Questions on a nanobody against a putative endonuclease

The target is a putative endonuclease from Xanthomonadales, and the sequence shown may be only one domain of it. The binder is a nanobody. Residues are numbered sequentially along each chain as shown here, not by an antibody numbering scheme.

Target: MTISTQPAAAHTTKPLKSWCVYLIECRNGSYYAGITNRLDARYAAHVAGRGARYTRANPPLRLLGFRSFPDRSSASRAEWQIKQLPREKKLQFLES
Starting nanobody: QVQLQESGGGLVQAGGSLRLSCAVSGSDFFVEDMGWYRQAPGKQREFVASITYGNITKYRDSVKGRFTISRDNAKNTVYLQMNSLKPEDTAVYYCNAKALRQGRVGPKYDYWGQGTQVTVSS

A model of the two together, with the target as the first chain:
């Protein structure tokens, strides 16, 4: 199946300035939440062991999802919210 | 909004080489896994190779040692270096990407390119 409903886009390297909340599944089964305005670079840092103390100790298995916000302030509030949720509700929080 | 564009196919003599490329474009996405499949006329589409974000590779047995998959995460581009090509490698080669979209969770969505023809003459 091909999804080609848009004009050809520019190369996708770091075009975004919007902030997002993201959720990582770690190899120990836990979820790690964070925020960033450069998801590709941030996730790469986590994978390389340069992201956070927690993900250095519990390496990333996969990125589960992300949700965009207009600014750092709103993403920070959302990060606090997702951290308070039970595990299965965290995934639902990323859906918009 | 996510588009996959293959390139690099063509006609080559047996024993020759080709390098396929596939670029993923669009907005508000994150590409996790990428891969290549192929389909010869009258046959089912078959797996060729895949590569994770972390560069873990898998290959169809019949191409191991001849084909090499690689990716450039900054460009969201996957490559397939095909060496020692045989007539049985003749097929349309399709790029596949499993990507996450903003505000979507659960199984990664599969995205496919239009395909590029590879023809290996004896």
């Amino acid at each position: 199946m091909t999804i080609s409903t848009q004009p050809a886009a520019a190369h996708t390297t770091k075009p975004l300035k919007s902030w997002c909340v993201y959720l990582i599944e770690c190899r120990n089964g836990s979820y790690y939440a964070g925020i960033t305005n450069r998801l590709d670079a941030r996730y790469a840092a986590h994978v390389a062991g340069r992201g956070a103390r927690y993900t250095r100790a519990n390496p990333p298995l996969r990125l589960l999802g992300f949700r965009s916000f207009p600014d750092r302030s709103s993403a920070s509030r959302a990060e606090w919210q997702i951290k308070q949720l039970p595990r299965e509700k965290k995934l639902q929080f990323l859906e918009s | 909004q996510v588009q996959l564009q293959e390139s690099g196919g063509g006609l080559v003599q047996a024993g020759g080489s080709l390098r396929l490329s596939c670029a993923v474009s669009g907005s508000d996405f994150f590409v996790e896994d990428m891969g290549w499949y192929r389909q010869a006329p009258g046959k089912q589409r078959e797996f060729v190779a895949s590569i994770t974000y972390g560069n873990i590779t898998k290959y169809r047995d019949s191409v191991k040692g001849r084909f090499t998959i690689s990716r450039d995460n900054a460009k969201n581009t996957v490559y397939l270096q095909m060496n020692s090509l045989k007539p049985e490698d003749t097929a349309v080669y399709y790029c596949n990407a499993k990507a996450l979209r903003q505000g979507r969770v659960g199984p990664k969505y599969d995205y496919w390119g239009q395909g590029t023809q590879v023809t290996v003459s004896s």

The structures here are computed, and so is every verdict on whether a change helps or hurts binding; none of it has been measured.

Problem: Consider Tyr53→Val in the second binding loop (CDR2) together with Gln102→Ser in the third (CDR3). Are they worth making for the sake of binding?

Solution: Not for binding; no real change is predicted, and the starting design stays the incumbent. Tyr53 rests against the target's Tyr43, and Val53 still does. Gln102 lies along Phe66, Arg67 and Ser68 of the target, and its side chain hydrogen-bonds to the backbone of Ser68. Ser102 keeps that bond and adds another to Ser68, but touches only Phe66 of the three by packing. A plausible reading is that the small polar side chain makes up in hydrogen bonding what it gives up in surface. The binder also shifts a little, so the balance cannot be assigned to either substitution.

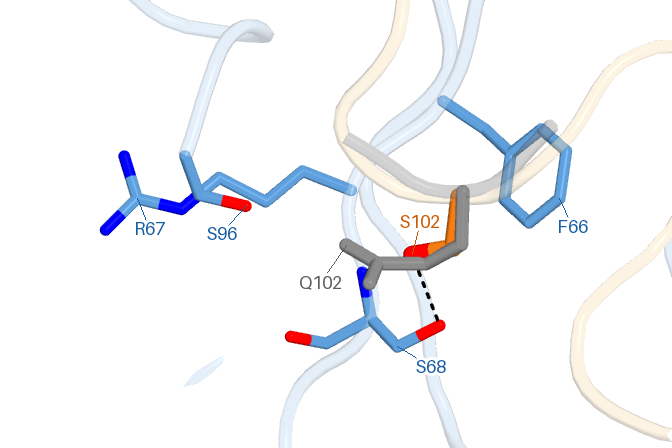
Close-up of Gln102→Ser, old side chain gray and new one orange, beside the target's Phe66, Arg67, Ser68 and Ser96 in blue. Here and below, any dashes link polar atoms that lie close in one sampled model; the text goes by what most predictions agree on, which may be fewer bonds.

Problem: Leu100 sits in CDR3 and packs against the target's Leu63. Would Leu100→Tyr be a gain or a loss for binding to the target?

Solution: A loss, and a large one by prediction. The incumbent keeps its leucine. With Tyr100 the modelling no longer settles on a trustworthy placement of the binder, so there are no new contacts to compare. What can be said is that leucine is compact and wholly nonpolar, while tyrosine is bulkier and carries a hydroxyl. Perhaps the space beside Leu63 does not suit that extra size or polarity.

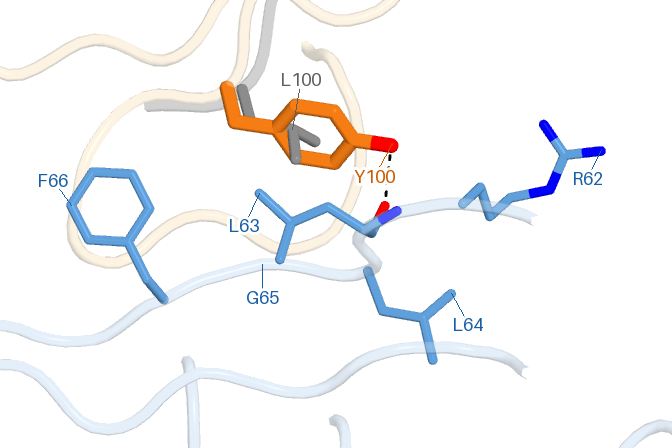
Close-up of Leu100→Tyr with the target's Leu63, Leu64 and Phe66 among the residues drawn.

Problem: Now take a ring without the hydroxyl. Is binding impaired by Leu100→Phe in CDR3, made along with Phe29→Leu in CDR1?

Solution: Yes, it is predicted to be impaired, plainly though not drastically, and the incumbent stands. The contacts alone would not have told us so. Phe100 reaches more of the target than Leu100 did, touching Leu64 and Phe66 as well as Leu63. At position 29, both the old phenylalanine and the new leucine only graze Phe66. The whole binder moves, however, and the bulk of the new ring may be what forces it to. Since two substitutions came together, the blame cannot yet be divided.

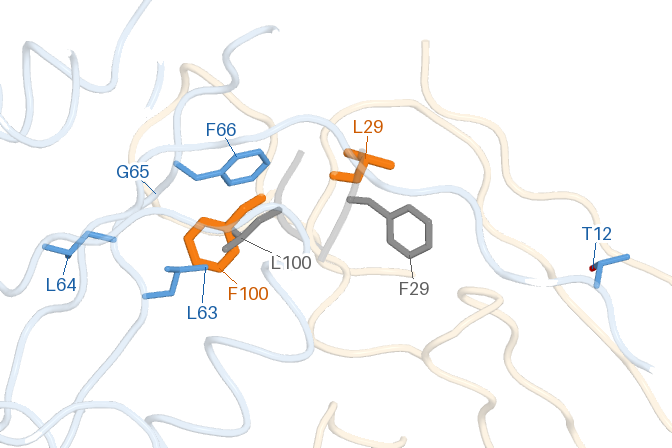
Close-up of Leu100→Phe and Phe29→Leu near the target's Leu63, Leu64 and Phe66.

Problem: Phe30, in CDR1, lies against Leu39 and Tyr43 on a target helix and Leu63 on a neighbouring strand. Does Phe30→Asn leave binding intact?

Solution: No, it is predicted to impair binding severely, and the incumbent keeps Phe30. No reliable arrangement of the complex comes out of the modelling with Asn30 in place. The likely reason is simple: a large aromatic side chain among greasy neighbours has been replaced by a small polar one, which has little to offer leucines.

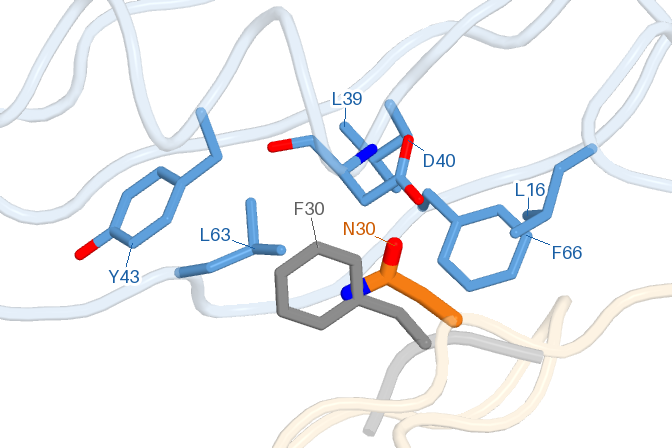
Close-up of Phe30→Asn with the target's Leu39, Tyr43 and Leu63 among the residues drawn.

Problem: Suppose the binder carried Tyr53→Ser in CDR2 and Val105→Ile in CDR3. Would its binding to the target get stronger?

Solution: No, binding is expected to stay about the same, so the incumbent is unchanged. Ser53 still touches Tyr43, as Tyr53 did. Ile105 keeps all three of valine's neighbours on the target: Leu91, Leu94 and Glu95. Valine and isoleucine are both branched and nonpolar, differing by one carbon, which probably explains why the contacts at 105 survive. The binder's placement shifts slightly, and the pair was tested only as a pair.

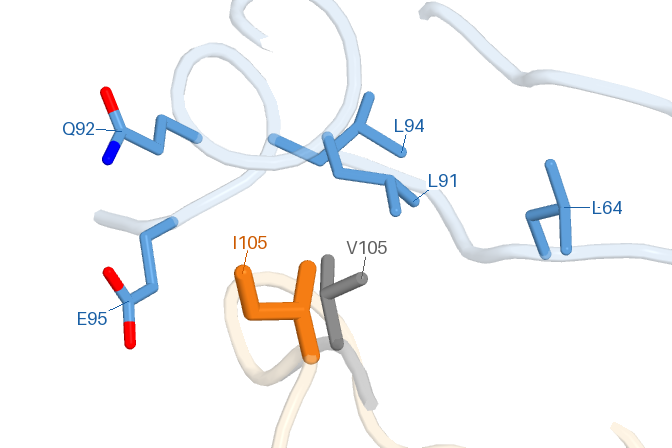
Close-up of Val105→Ile beside the target's Leu91, Leu94 and Glu95.

Problem: Gln102 and Gly103 are neighbours in CDR3. Gln102 covers Phe66, Arg67 and Ser68, while the backbone of Gly103 hydrogen-bonds with the backbones of Phe66 and Ser96. How would you characterise the impact of Gln102→Asn with Gly103→Thr on the bound state?

Solution: The bound state is strongly destabilised, according to the prediction, and neither substitution is kept. The complex cannot be modelled with any assurance, so the fate of each contact is unknown. One suspicion falls on position 103, where glycine has no side chain and threonine brings a branched one into a spot where the two backbones meet. But asparagine at 102 is also shorter than glutamine, and this design does not separate the two.

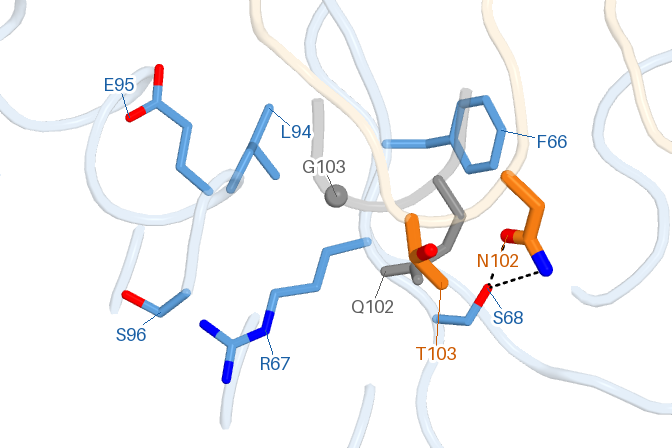
Close-up of Gln102→Asn and Gly103→Thr with the target's Phe66, Ser68 and Ser96 among the residues drawn.

Problem: Back to CDR2, with Tyr53→His, and to Lys108→Arg in CDR3, where the lysine sits near the target's Arg62, positive beside positive. Is this pair worth making?

Solution: Probably, yes. A plain gain in binding is predicted, and both substitutions are carried forward in a new incumbent. His53 gives up tyrosine's packing on Tyr43 and hydrogen-bonds to Asp40 instead. Arg108 remains close to Arg62, like charges still facing each other, but its side chain now also hydrogen-bonds to the backbone of Leu63. New polar contacts at both positions may account for the gain. How much belongs to each is unknown, and the binder has also shifted.

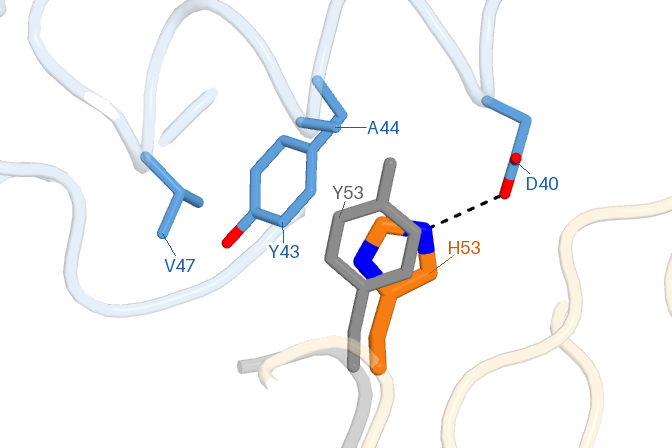
Close-up of Tyr53→His beside the target's Asp40 and Tyr43.

Problem: In this new incumbent Phe30 touches Asp40 as well as Leu39, Tyr43 and Leu63. Would Phe30→Leu, which stays nonpolar, be a gain or a loss?

Solution: A loss, a plain one by prediction, so Phe30 stays. Leu30 holds on to Leu39 and Asp40 but no longer reaches Tyr43 or Leu63. His53 loses its hydrogen bond to Asp40 as well. Leucine is greasy enough, but it is smaller than phenylalanine and has no flat ring, which may be why it cannot cover the same ground.

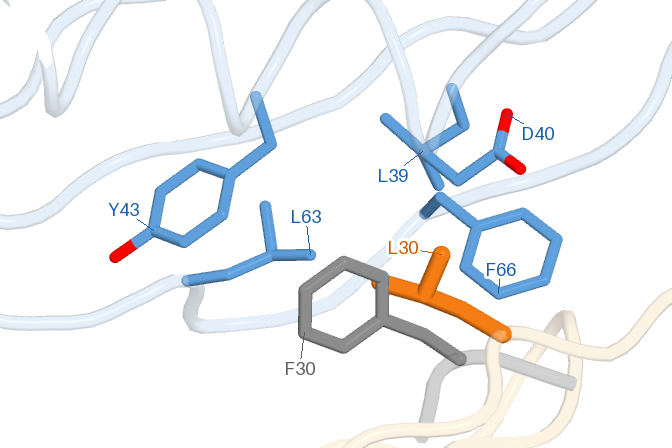
Close-up of Phe30→Leu among the target's Leu39, Asp40, Tyr43 and Leu63.

Problem: Asp28, in CDR1, hydrogen-bonds to the target's Ser68. Is binding impaired if Asp28→Gly removes that side chain while Gln102→Ser is made in CDR3?

Solution: No, binding is predicted to be preserved, though not improved, and the incumbent remains. Gly28 has no side chain to bond with and merely brushes Phe66. Ser102 keeps the bond to the Ser68 backbone and gains another to Ser68, while its packing narrows to Phe66. Perhaps one bond to Ser68 stands in for the other, but with two substitutions at once that is only a guess.

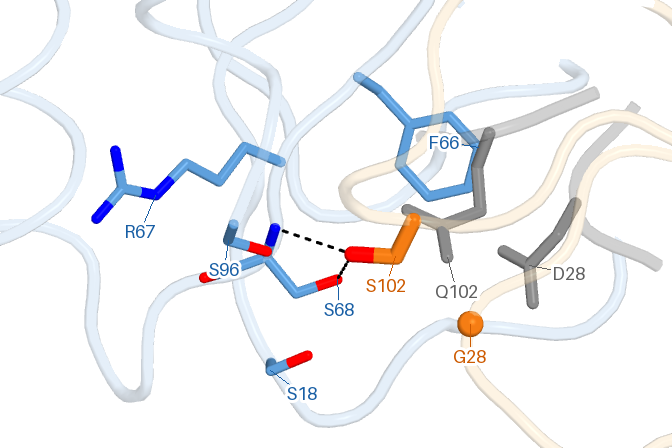
Close-up of Gln102→Ser and Asp28→Gly around the target's Phe66 and Ser68.

Problem: Then separate them. Does Gln102→Ser, alone, leave binding intact?

Solution: Yes, essentially untouched by prediction, and the incumbent keeps Gln102. The contacts change just as they did a moment ago: packing on Ser68 goes, packing on Phe66 stays, and a hydrogen bond to Ser68 joins the one to its backbone. The same trade of surface for hydrogen bonding seems to come out even. It also suggests that losing Asp28 cost little in the previous design.

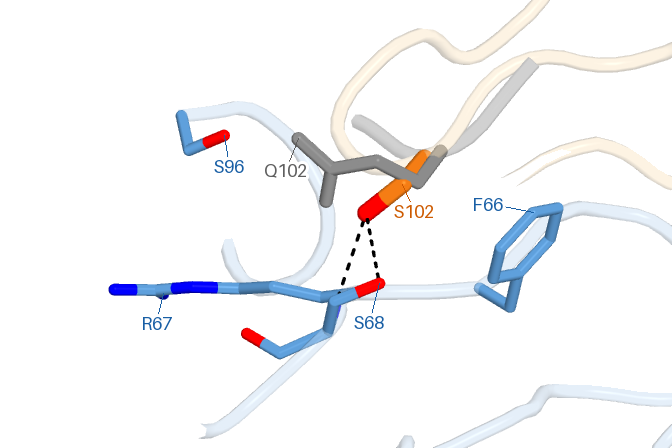
Close-up of Gln102→Ser alone, with the target's Phe66, Arg67, Ser68 and Ser96.

Problem: If the binder carried Phe29→Tyr in CDR1 and Val105→Tyr in CDR3, would its binding get stronger?

Solution: No, binding is expected to stay about the same, and neither substitution is adopted. Tyr29 grazes Phe66 just as Phe29 did. Tyr105 touches Leu91 and Glu95, where Val105 in this incumbent touches Leu94 and Glu95. Elsewhere a few contacts appear, including a hydrogen bond from Gln102 to Ser96 and a backbone one between Gly106 and Leu64. Those additions bring no predicted benefit, and the contacts do not say why.

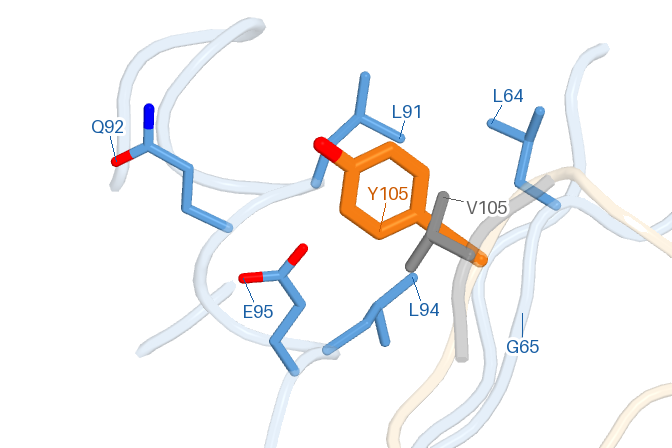
Close-up of Val105→Tyr near the target's Leu91, Leu94 and Glu95.

Problem: Glu32, in CDR1, began with a side-chain hydrogen bond to the backbone of Leu63, but in the current incumbent it hardly meets that residue. How would you characterise the impact of Glu32→Asn on the bound state?

Solution: The bound state is strongly stabilised, by prediction, and Asn32 joins His53 and Arg108 in a new incumbent. Asn32 hydrogen-bonds to the Leu63 backbone and packs on Leu63 too. Around it, His53 regains contact with Tyr43, Leu100 reaches Leu64 and Gln102 reaches Arg67. There are costs: Asp28 loses its bond to Ser68, and Arg108 its bond to the Leu63 backbone. Asparagine can still hydrogen-bond but has no charge, which probably suits a place beside a leucine better than glutamate does.

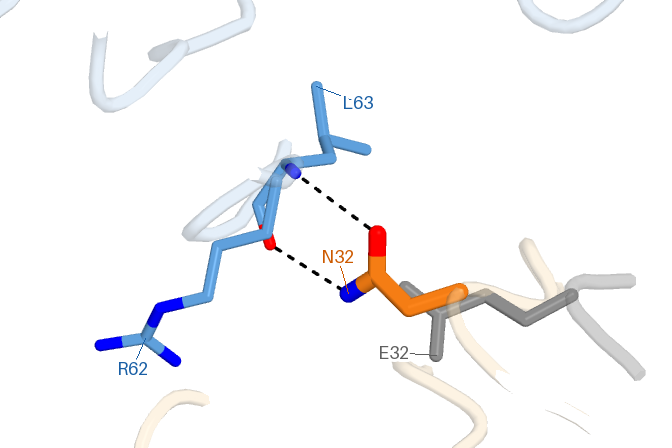
Close-up of Glu32→Asn beside the target's Arg62 and Leu63.

Problem: Phe29→Tyr has appeared once in company. Is it worth making by itself in this incumbent?

Solution: Probably not; binding is predicted to fall, plainly, and Phe29 stays. Phe29 only skims Phe66, and Tyr29 has no lasting contact with the target at all. The binder also changes position. So slight a contact hardly explains the drop; the added hydroxyl may disturb how the loop sits, but the contacts do not show it.

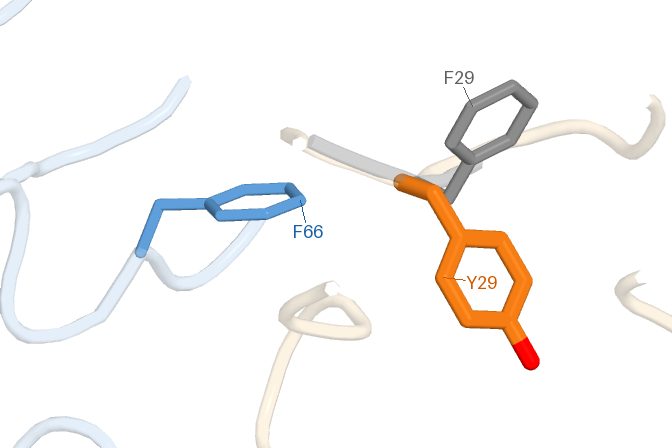
Close-up of Phe29→Tyr near the target's Phe66, with the old binder laid onto the new pose.

Problem: Leu100 now packs on both Leu63 and Leu64. Would Leu100→Phe, this time without a partner, be a gain or a loss?

Solution: A loss, and a large one by prediction. The incumbent keeps Leu100. No dependable placement emerges for the complex, so Phe100 cannot be assigned any contacts. Here the ring is harmful unaided, which fits the earlier suspicion that an aromatic side chain is too bulky for this spot.

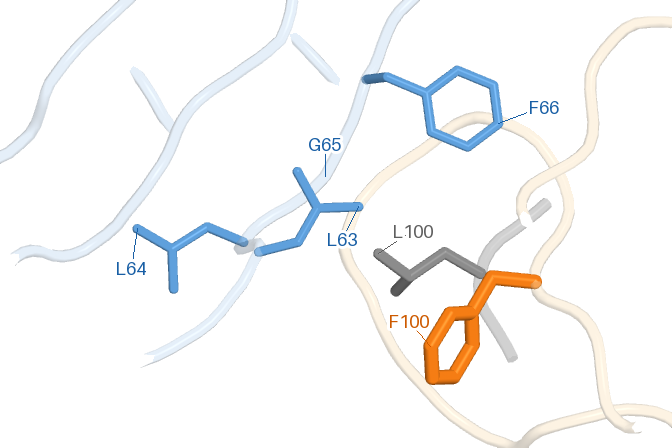
Close-up of Leu100→Phe with the target's Leu63, Leu64 and Phe66 among the residues drawn.

Problem: Gly103 still shares backbone hydrogen bonds with Phe66 and Ser96. Is binding impaired by Gly103→Asn alone?

Solution: Yes, severely impaired by prediction, and Gly103 is retained. Asn103 does make new contacts, packing on Arg67 and hydrogen-bonding through its side chain to the Ser68 backbone. But the backbone bond with Ser96 is gone, and Gln102 no longer packs on Arg67 or Ser68, though it gains a hydrogen bond to Ser68. The likely lesson is that a side chain here takes up room that the close backbone pairing needs.

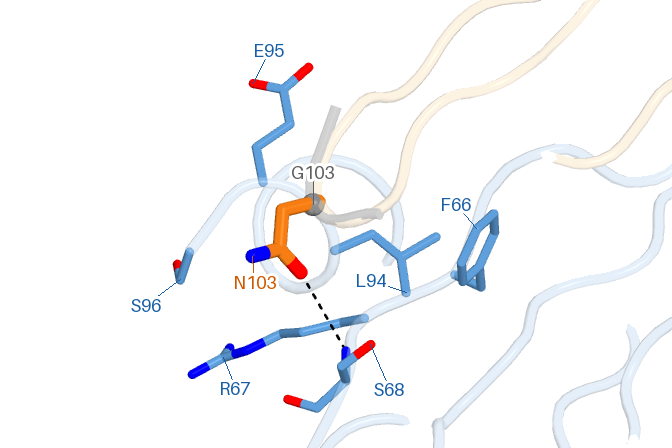
Close-up of Gly103→Asn beside the target's Phe66, Arg67, Ser68 and Ser96.

Problem: Methionine is long, flexible and nonpolar. Does Phe30→Met leave binding intact?

Solution: No, it is predicted to impair binding severely, and Phe30 remains. The modelling finds no convincing pose with Met30, so its contacts are unknown. Since leucine and asparagine also fail to match phenylalanine here, the aromatic ring itself seems to matter, beyond being nonpolar.

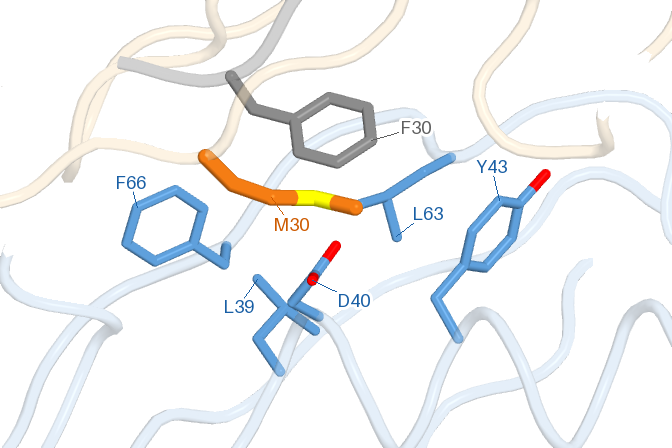
Close-up of Phe30→Met among the target's Leu39, Asp40, Tyr43 and Leu63.

The best design overall is therefore the incumbent that carries Tyr53→His, Lys108→Arg and Glu32→Asn, predicted to bind far better than the starting nanobody.

Final nanobody: QVQLQESGGGLVQAGGSLRLSCAVSGSDFFVNDMGWYRQAPGKQREFVASITHGNITKYRDSVKGRFTISRDNAKNTVYLQMNSLKPEDTAVYYCNAKALRQGRVGPRYDYWGQGTQVTVSS

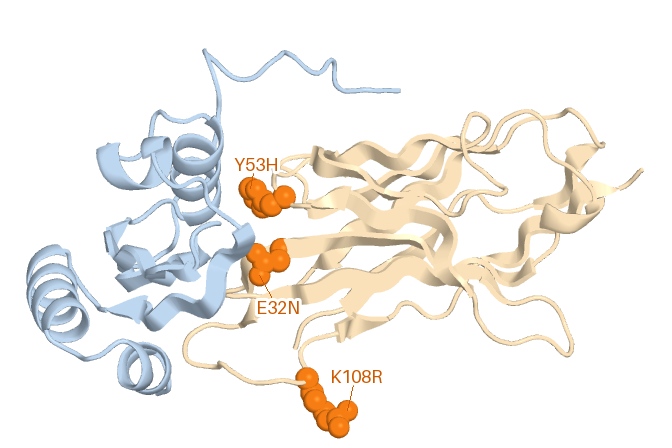
The whole final complex, target pale blue and binder pale orange, with the side chains that differ from the start shown as orange spheres.

What, then, does this target want from a binder? The predictions favor an aromatic side chain at position 30, where phenylalanine covers Leu39, Asp40, Tyr43 and Leu63, and every replacement tried is worse. They favor leucine at 100, against Leu63 and Leu64, and advise against aromatic rings there. At 103 they favor glycine, whose backbone pairs with Phe66 and Ser96; asparagine alone is costly, and threonine fared badly in company.

At 32, a neutral side chain that can hydrogen-bond to the Leu63 backbone is preferred to a charged one. At 53, histidine near Asp40 and Tyr43 looks promising, but it arrived with Arg108, so the credit stays shared. Valine and serine at 53, also tried only in company, made no difference.

Some positions are more forgiving. Serine can replace glutamine at 102, by Phe66 and Ser68, with little predicted effect. Position 105, beside Leu91, Leu94 and Glu95, appears to accept valine, isoleucine or tyrosine, though the last two were tested only alongside other substitutions. Phe29 is best left alone in the final design, even though it hardly touches the target. The broad advice is to keep the greasy contacts well fitted, leave room where the backbones meet, and not to count contacts as proof of gain: several designs added some and were predicted to bind no better, or worse.